# Mutating a nanobody against a SnoaL-like protein, step by step

Target, a SnoaL-like protein from Alcaligenaceae: MSESVSPQERYKMIARWFEQLTLKSLDTIDTIYSPSAAFSDPFNDVVGIDRVKAVYAHMFATLDNPRFVLDRILTEDMSAFVLWTFEFQLSGQSHRIAGVTHFELDDHGLVTLHRDYWDAAKQVYEKVPLLGPVLRWLRKRMSA

Starting binder, a nanobody (each chain is numbered sequentially as shown): EVQLVESGGGLVQAGGSLRLSCVASGIGSLSDYMAWYRQPPGNERDWVATIIKSYTDYADSVKGRFTVSRDNAKNTLYLQMNSLEPEDTATYYCWDWRRKIWGQGTLVTVSS

Predicted starting complex, target first:
Amino acid sequence: MSESVSPQERYKMIARWFEQLTLKSLDTIDTIYSPSAAFSDPFNDVVGIDRVKAVYAHMFATLDNPRFVLDRILTEDMSAFVLWTFEFQLSGQSHRIAGVTHFELDDHGLVTLHRDYWDAAKQVYEKVPLLGPVLRWLRKRMSA
Amino acid sequence: EVQLVESGGGLVQAGGSLRLSCVASGIGSLSDYMAWYRQPPGNERDWVATIIKSYTDYADSVKGRFTVSRDNAKNTLYLQMNSLEPEDTATYYCWDWRRKIWGQGTLVTVSS
Repeated sequence: MSESVSPQERYKMIARWFEQLTLKSLDTIDTIYSPSAAFSDPFNDVVGIDRVKAVYAHMFATLDNPRFVLDRILTEDMSAFVLWTFEFQLSGQSHRIAGVTHFELDDHGLVTLHRDYWDAAKQVYEKVPLLGPVLRWLRKRMSA
Repeated sequence: EVQLVESGGGLVQAGGSLRLSCVASGIGSLSDYMAWYRQPPGNERDWVATIIKSYTDYADSVKGRFTVSRDNAKNTLYLQMNSLEPEDTATYYCWDWRRKIWGQGTLVTVSS
């Protein structure tokens, strides 16, 4: 009998939390993230669980039907890389963004580092005609 | 420290129901982040259900048949198991994610 749940099993449970994420379930974010967690993606670079929660709340405020589909989890000790597809609707159109998240856990199984990697140029800029003002508007909508 | 003790296991025919209990004892209470796991004979421990405060989640194999709940006044976590199948035969454990402790386990045997 294992004394504790493995990091791999822990990451599976974290993945399920993201796949079932709603604005209301954000109240449980302290079961996932350390209070001092560092979070970054192409539009955000924040520290602290309250700021991380704000990133997700902003996502629900600006996008319709946002959902994560987790494709694969690669775990090495307390680190993981998670391949995902993010689906949402904006202005009546469906969008898909493929990406990877680098996670680190502390000894309590809480996320201390969350770093998203995805191609903002290909997946955002190429889909927006006429540069400049539209790109700035889109960046602001995706920023917390 | 807090100990977790499961009860309610036993022998049941396929199609039957059981309700498992997990009681937190000692100084403290059930955490807000609990789960049920099960270990079939000769196999690895498998995840069954999770409860975080009022939010619940279930493994696909038990969705619609099992319900996890809690009674904070009695410091007790429940697993209601309906429409039991022989494949549900296992030792069932509660797990506290905050404290990283297991219960002692309770055996459920589902006869065909």

All structures and binding changes below are a computational model's predictions; none was observed in an experiment.

## Step 1: Ile52Phe + Trp97Tyr + Lys100Arg

Problem: The parent sequence is, for now, the starting nanobody. Is the Ile52Phe + Trp97Tyr + Lys100Arg variant, with one mutation in CDR2 and two in CDR3, predicted to bind the target worse?

Solution: Yes, much worse. In the parent, the binder's Ile52 touches target Thr28, Trp97 covers Val5, Arg10 and Met13, and Lys100 hydrogen-bonds to the backbone of Asp107 and rests on His108. For the variant, the model cannot settle on a binding arrangement. Trimming Trp97 to a smaller aromatic may contribute, but this step cannot separate the three mutations. The parent sequence stays.

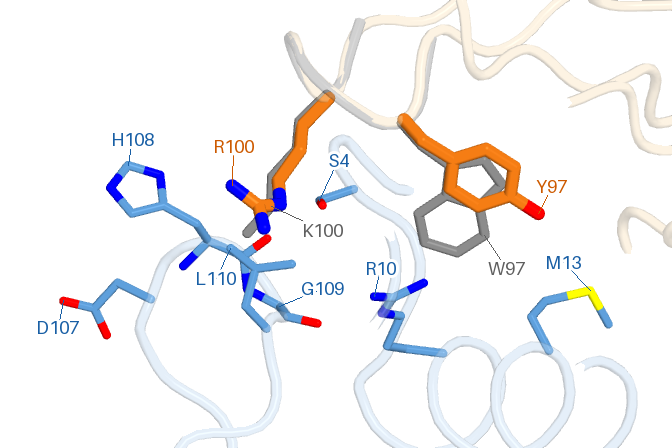
Close-up of Trp97Tyr and Lys100Arg, laid onto the parent's pose, near target Arg10, Met13, Asp107 and His108; the old side chains are gray, the new ones orange and the target's residues blue. Dashes in these pictures mark polar contacts in a single prediction; only those that persist from model to model count as bonds in the text.

## Step 2: Asp57Gln

Problem: If the binder carried Asp57Gln in CDR2, would its predicted binding to the target get stronger?

Solution: No, it would weaken sharply. Asp57 forms a salt bridge with target Arg16 and a hydrogen bond with Gln20. With Gln57, no reliable placement on the target is predicted. A likely reason is charge: Gln is polar but neutral, so it cannot replace the salt bridge to Arg16. Asp57 is kept.

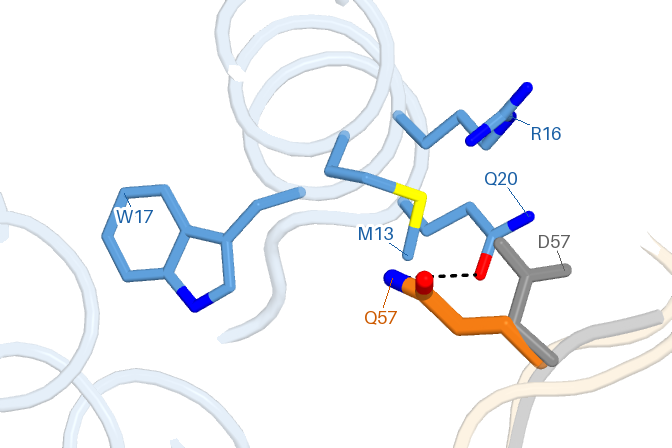
Close-up of Asp57Gln with target Met13, Arg16, Trp17 and Gln20.

## Step 3: Ile52Lys + Lys100Arg

Problem: When comparing with the parent sequence, could you kindly tell me if the Ile52Lys + Lys100Arg version has improved predicted binding to the target?

Solution: No, predicted binding has declined a great deal. The parent's Ile52, in CDR2, lies against Thr28, while Lys100, in CDR3, holds the backbone of Asp107 and touches His108. The model finds no dependable pose for the double mutant. Replacing a greasy side chain with a charged one at position 52 may hurt, though the blame cannot be divided between the two mutations. Neither is carried forward.

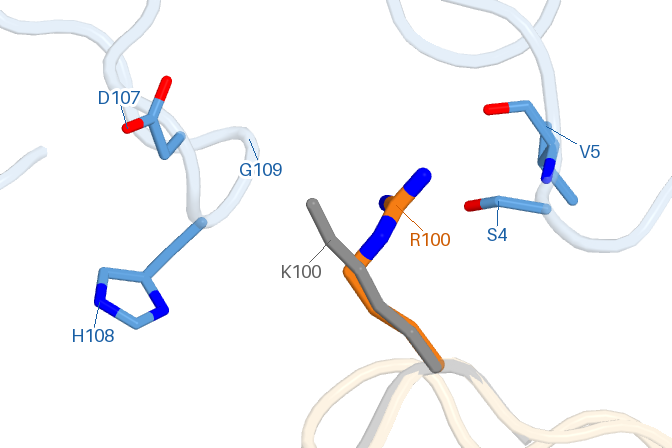
Close-up of Lys100Arg, laid onto the parent's pose, with target Ser4, Val5, Asp107, His108 and Gly109.

## Step 4: Ala35Phe

Problem: After Ala35Phe, in CDR1, how well is this binder expected to bind?

Solution: Probably far less well than before. Ala35 has no lasting contact with the target, so no direct interaction is being given up. Even so, the model loses its confident placement once Phe is there. The large aromatic ring may not fit in these surroundings, but the contacts themselves do not explain the result. Ala35 stays in the parent.

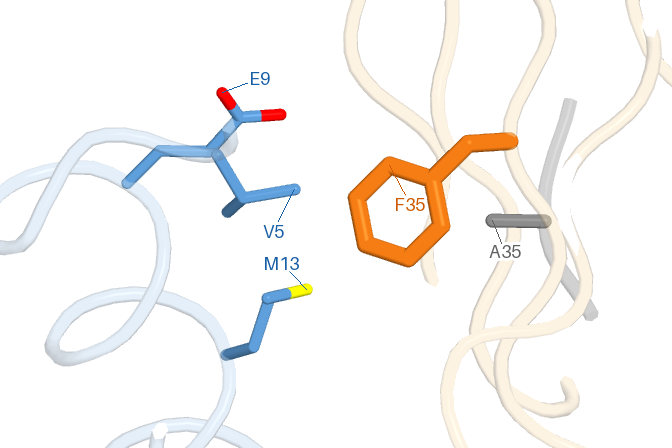
Close-up of Ala35Phe with target Val5, Glu9 and Met13.

## Step 5: Trp97Tyr

Problem: Claim: the Trp97Tyr variant, changed only in CDR3, is predicted to be a better binder than the parent sequence. Agree or disagree?

Solution: Disagree; it is predicted to bind much worse. Trp97 spans target Val5, Arg10 and Met13, and with Tyr the predicted complex is no longer well defined. Tyr is also aromatic, but smaller and more polar, so it probably covers this patch less fully. Here the mutation stands alone, so it is enough by itself to cause a large predicted loss. Trp97 remains.

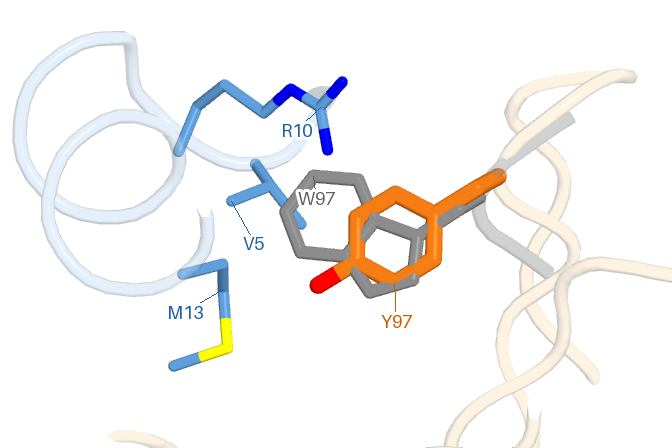
Close-up of Trp97Tyr with target Val5, Arg10 and Met13.

## Step 6: Trp95Gln

Problem: We are trying to decide which designs to keep, so may I ask whether the Trp95Gln variant, also changed in CDR3, should bind the target worse than the parent sequence?

Solution: Yes, the prediction is much worse than the parent. Trp95 sits against target Ser4 and Val5, near the start of the target chain. Gln95 leaves the model without a trustworthy pose. Gln lacks the broad, greasy aromatic surface of Trp, which is a plausible reason for the loss beside Val5. The parent is unchanged.

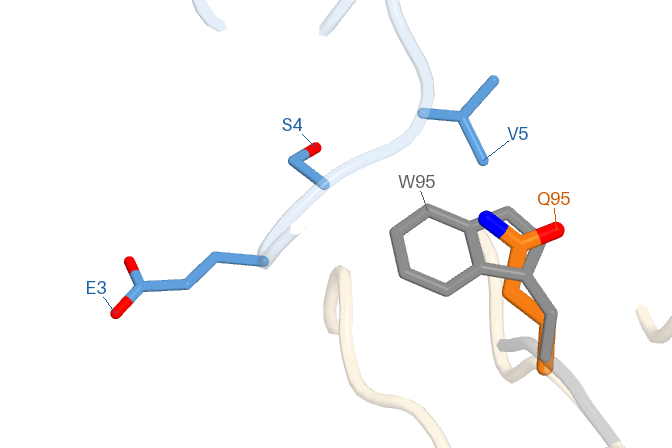
Close-up of Trp95Gln, laid onto the parent's pose, with target Glu3, Ser4 and Val5.

## Step 7: Tyr33Leu + Arg98Leu

Problem: Is the Tyr33Leu + Arg98Leu variant, with one mutation in CDR1 and one in CDR3, predicted to bind the target worse?

Solution: No, better. Tyr33 had hydrogen-bonded to target Arg10 and touched Thr31; Leu33 keeps Thr31 and reaches Met13. Arg98 gives up its salt bridge with Asp30, and Leu98 has no steady contact in its place. Nearby, the binder's Trp97 now also meets Glu9. Greasy Leu33 probably suits Met13, but the gain belongs to the pair. Both mutations enter the parent sequence.

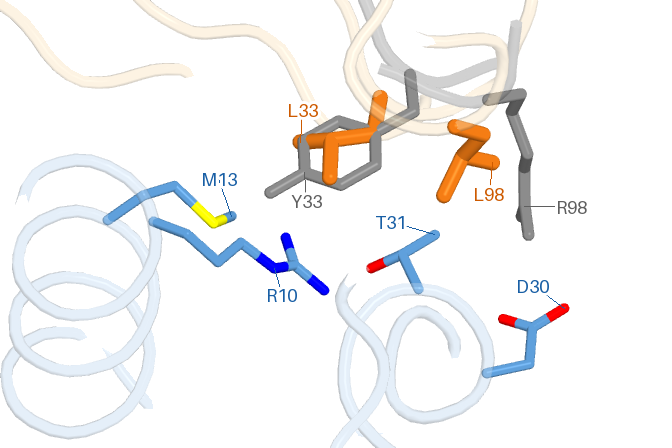
Close-up of Tyr33Leu and Arg98Leu with target Arg10, Met13, Asp30 and Thr31.

## Step 8: Ile52Val

Problem: If the binder carried Ile52Val in CDR2, would its predicted binding to the target get stronger?

Solution: No, it would weaken greatly instead. In the current parent, Ile52 touches target Met13, Thr28 and Thr31; Val52 keeps only Thr31. Leu33 also loses Thr31, and Lys100 loses His108. Lys53 gains a salt bridge with Asp30, but that does not rescue the prediction. Val is slightly smaller, which may account for the thinner contact. Ile52 is retained.

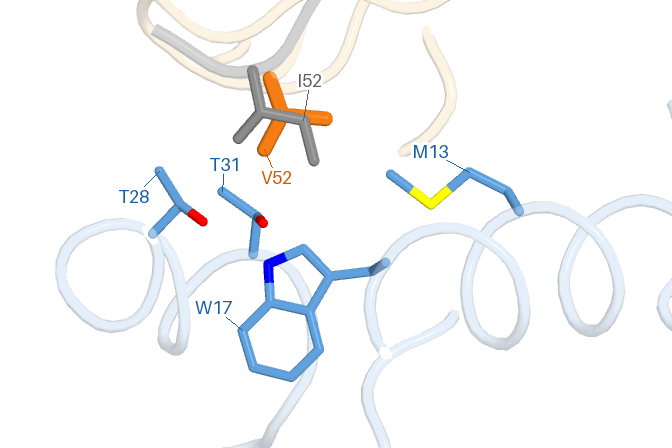
Close-up of Ile52Val with target Met13, Trp17, Thr28 and Thr31.

## Step 9: Tyr55Asp

Problem: When comparing with the parent sequence, could you kindly tell me if the Tyr55Asp version, changed in CDR2, has improved predicted binding to the target?

Solution: No, predicted binding has declined severely. Tyr55 hydrogen-bonds to the backbone of target Lys24 and rests on Ser25 and Thr28. With Asp55, the binding arrangement becomes uncertain. The target's own Asp27 and Asp30 lie in this region, so another negative charge is probably unwelcome. Tyr55 stays.

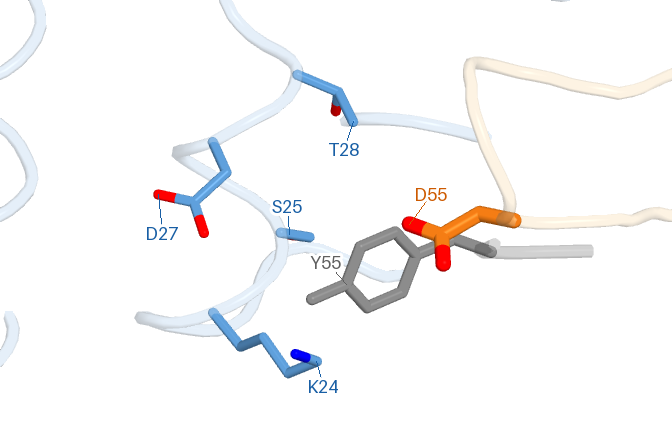
Close-up of Tyr55Asp with target Lys24, Ser25, Asp27 and Thr28.

## Step 10: Trp95Ser

Problem: After Trp95Ser, in CDR3, how well is this binder expected to bind?

Solution: Probably far less well than before. Trp95 still covers target Ser4 and Val5, and Ser95 again leaves no pose the model trusts. Ser is small and polar, so it likely cannot fill the space or offer Val5 a greasy partner. Gln failed here too, against an earlier parent. Trp95 is kept.

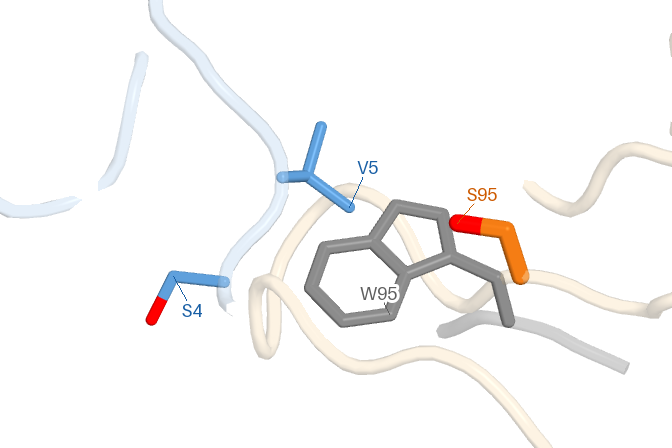
Close-up of Trp95Ser with target Ser4 and Val5.

## Step 11: Lys53Arg

Problem: Claim: the Lys53Arg variant, changed in CDR2, is predicted to be a better binder than the parent sequence. Agree or disagree?

Solution: Agree, it is predicted to bind better. Lys53 hydrogen-bonds to the backbone of target Asp27 and touches Thr28. Arg53 keeps both contacts and adds a salt bridge with Asp30. The positive charge is conserved, and the larger Arg side chain probably makes it easier to engage both acidic residues. As the only mutation, it can take the credit, and it joins the parent sequence.

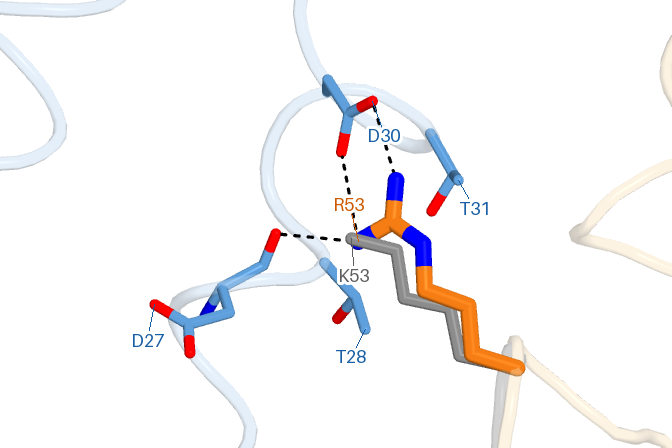
Close-up of Lys53Arg with target Asp27, Thr28, Asp30 and Thr31.

## Step 12: Ala35Phe

Problem: We are trying to decide which designs to keep, so may I ask whether the Ala35Phe variant, mutated in CDR1 of the current parent, should bind the target worse than that parent?

Solution: No, it should bind better, according to the model. Ala35 made no steady contact, whereas Phe35 meets target Val5, and the whole binder shifts its pose. Leu33 trades Met13 for Arg10, and Arg53 adds a hydrogen bond to the backbone of Asp30. A greasy ring beside Val5 is a sensible match. The same mutation failed in step 4, before Leu33, Leu98 and Arg53 were present; the contacts do not show which of them matters. Phe35 is carried forward.

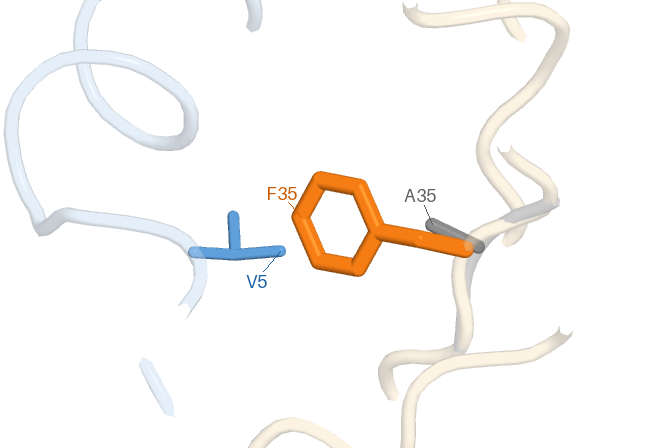
Close-up of Ala35Phe with target Val5, the old binder laid onto the new pose.

## Step 13: Ile52Val + Tyr55Lys + Thr56Val

Problem: Is the Ile52Val + Tyr55Lys + Thr56Val variant, with all three mutations in CDR2, predicted to bind the target worse?

Solution: No, better. Tyr55 had rested on target Met13, Trp17, Thr28 and Thr31. Lys55 keeps Thr28 and Thr31, hydrogen-bonds to the backbone of Asp27 and forms a salt bridge with Asp30. Position 52 touches Thr31 before and after, and position 56 has no steady contact either way. Lys55's positive charge probably suits this acidic stretch, though the mutations were not tested separately. All three enter the parent sequence.

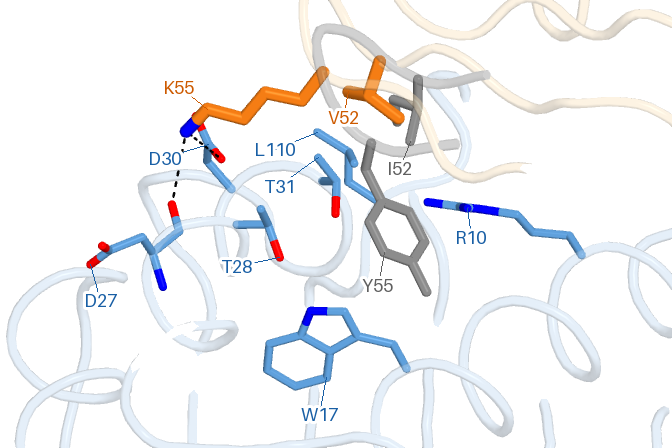
Close-up of Ile52Val and Tyr55Lys with target Asp27, Thr28, Asp30 and Thr31 among the residues drawn.

## Step 14: Ser29Ile + Phe35Ala + Leu98Arg

Problem: If the binder carried Ser29Ile + Phe35Ala in CDR1 and Leu98Arg in CDR3, would its predicted binding to the target get stronger?

Solution: No, it would weaken heavily instead. Phe35 had touched target Val5 and Met13, and Ala35 touches nothing steadily. Leu98 had lain against Asp107 and His108; Arg98 keeps only His108, adding a hydrogen bond. Position 29 makes no steady contact in either version. Lys55 also loses its salt bridge with Asp30. Losing the greasy Phe35 surface is a likely factor, but the mutations came together. None is kept.

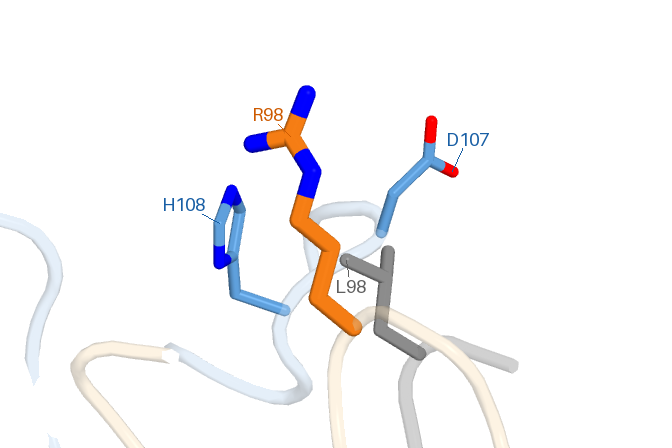
Close-up of Leu98Arg with target Asp107 and His108.

## Step 15: Leu33Tyr

Problem: When comparing with the parent sequence, could you kindly tell me if the Leu33Tyr version, changed in CDR1, has improved predicted binding to the target?

Solution: No, predicted binding has declined drastically. Leu33 rests on target Arg10 and Gly109; with Tyr33, the model no longer commits to a pose. The starting nanobody carried Tyr here, so the residue is not impossible in every setting. Its larger, more polar side chain may simply not fit the present surroundings. Leu33 stays.

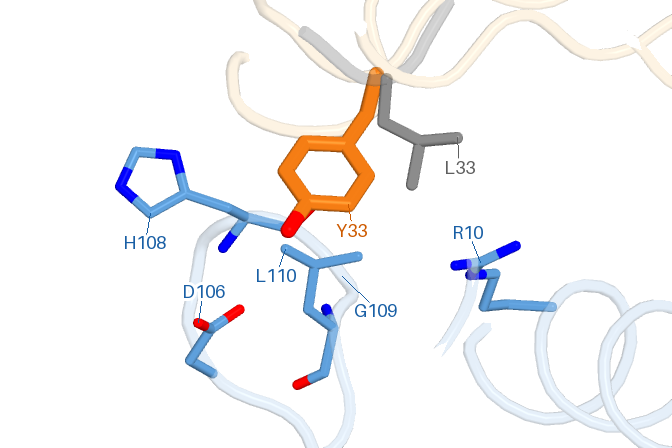
Close-up of Leu33Tyr, laid onto the parent's pose, with target Arg10, Asp106, His108, Gly109 and Leu110.

## Step 16: Thr50Ile + Leu98Lys

Problem: After Thr50Ile in CDR2 and Leu98Lys in CDR3, how well is this binder expected to bind?

Solution: Probably less well than before. Thr50 makes only light contact with target Arg10 and Met13, and Ile50 sits more firmly on Met13. Lys98 keeps His108 but loses Asp107. Elsewhere, Phe35 loses Val5 and Arg53 loses its hydrogen bond to the backbone of Asp30. Those losses may outweigh the new contacts, but neither mutation can be blamed alone. The parent sequence stands.

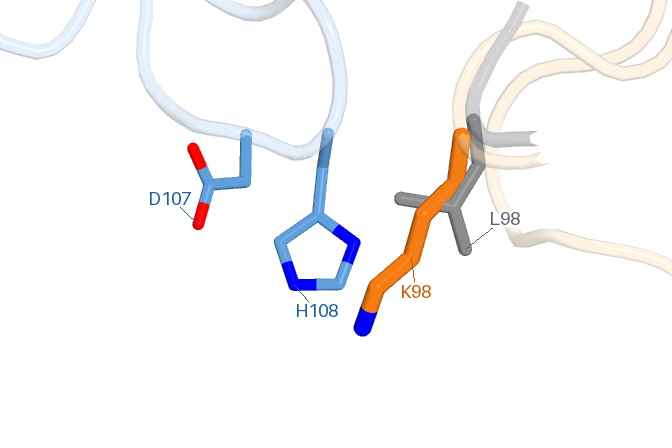
Close-up of Leu98Lys with target Asp107 and His108.

## The resulting binder

The best predicted design is the one from step 13. It carries Tyr33Leu, Ala35Phe, Ile52Val, Lys53Arg, Tyr55Lys, Thr56Val and Arg98Leu, and its predicted binding is far better than the starting nanobody's.

Final binder: EVQLVESGGGLVQAGGSLRLSCVASGIGSLSDLMFWYRQPPGNERDWVATIVRSKVDYADSVKGRFTVSRDNAKNTLYLQMNSLEPEDTATYYCWDWLRKIWGQGTLVTVSS

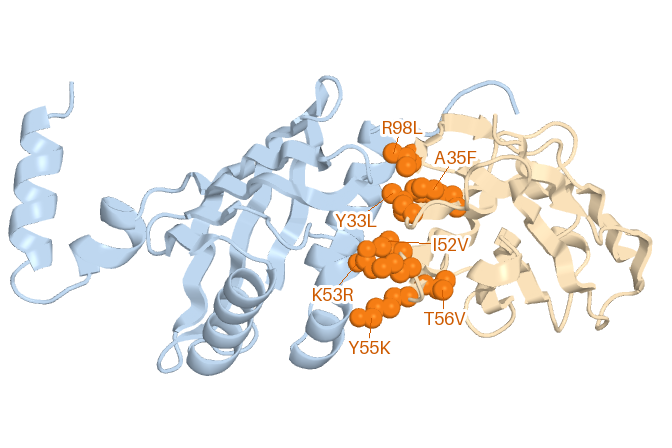
The whole final complex, with the target pale blue, the binder pale orange and the side chains that differ from the start shown as orange spheres.

## What this target wants from a binder

The predictions favor large aromatic side chains against the target's Val5 region. Trp95 and Trp97 carry much of this contact, and every replacement tried lowered predicted binding sharply. Phe35 adds to it, but only once other mutations are in place.

Near the target's Asp27 and Asp30, the predictions favor positive charge. Arg53 has the clearest support, having been tested alone; Lys55 fits the same pattern but arrived with other mutations. Asp at position 55 is best avoided. Facing the target's Arg16, the need reverses: Asp57 should keep its negative charge.

Leu suits position 33 in the final setting. Leu98 also looks favorable, with Arg and Lys both doing worse there, though always alongside other mutations. Position 52 accepts Val in the final design but not in an earlier one, so context matters. Lys100 is best left alone for now: Arg was tried there only in combinations that failed, so its own effect remains unknown.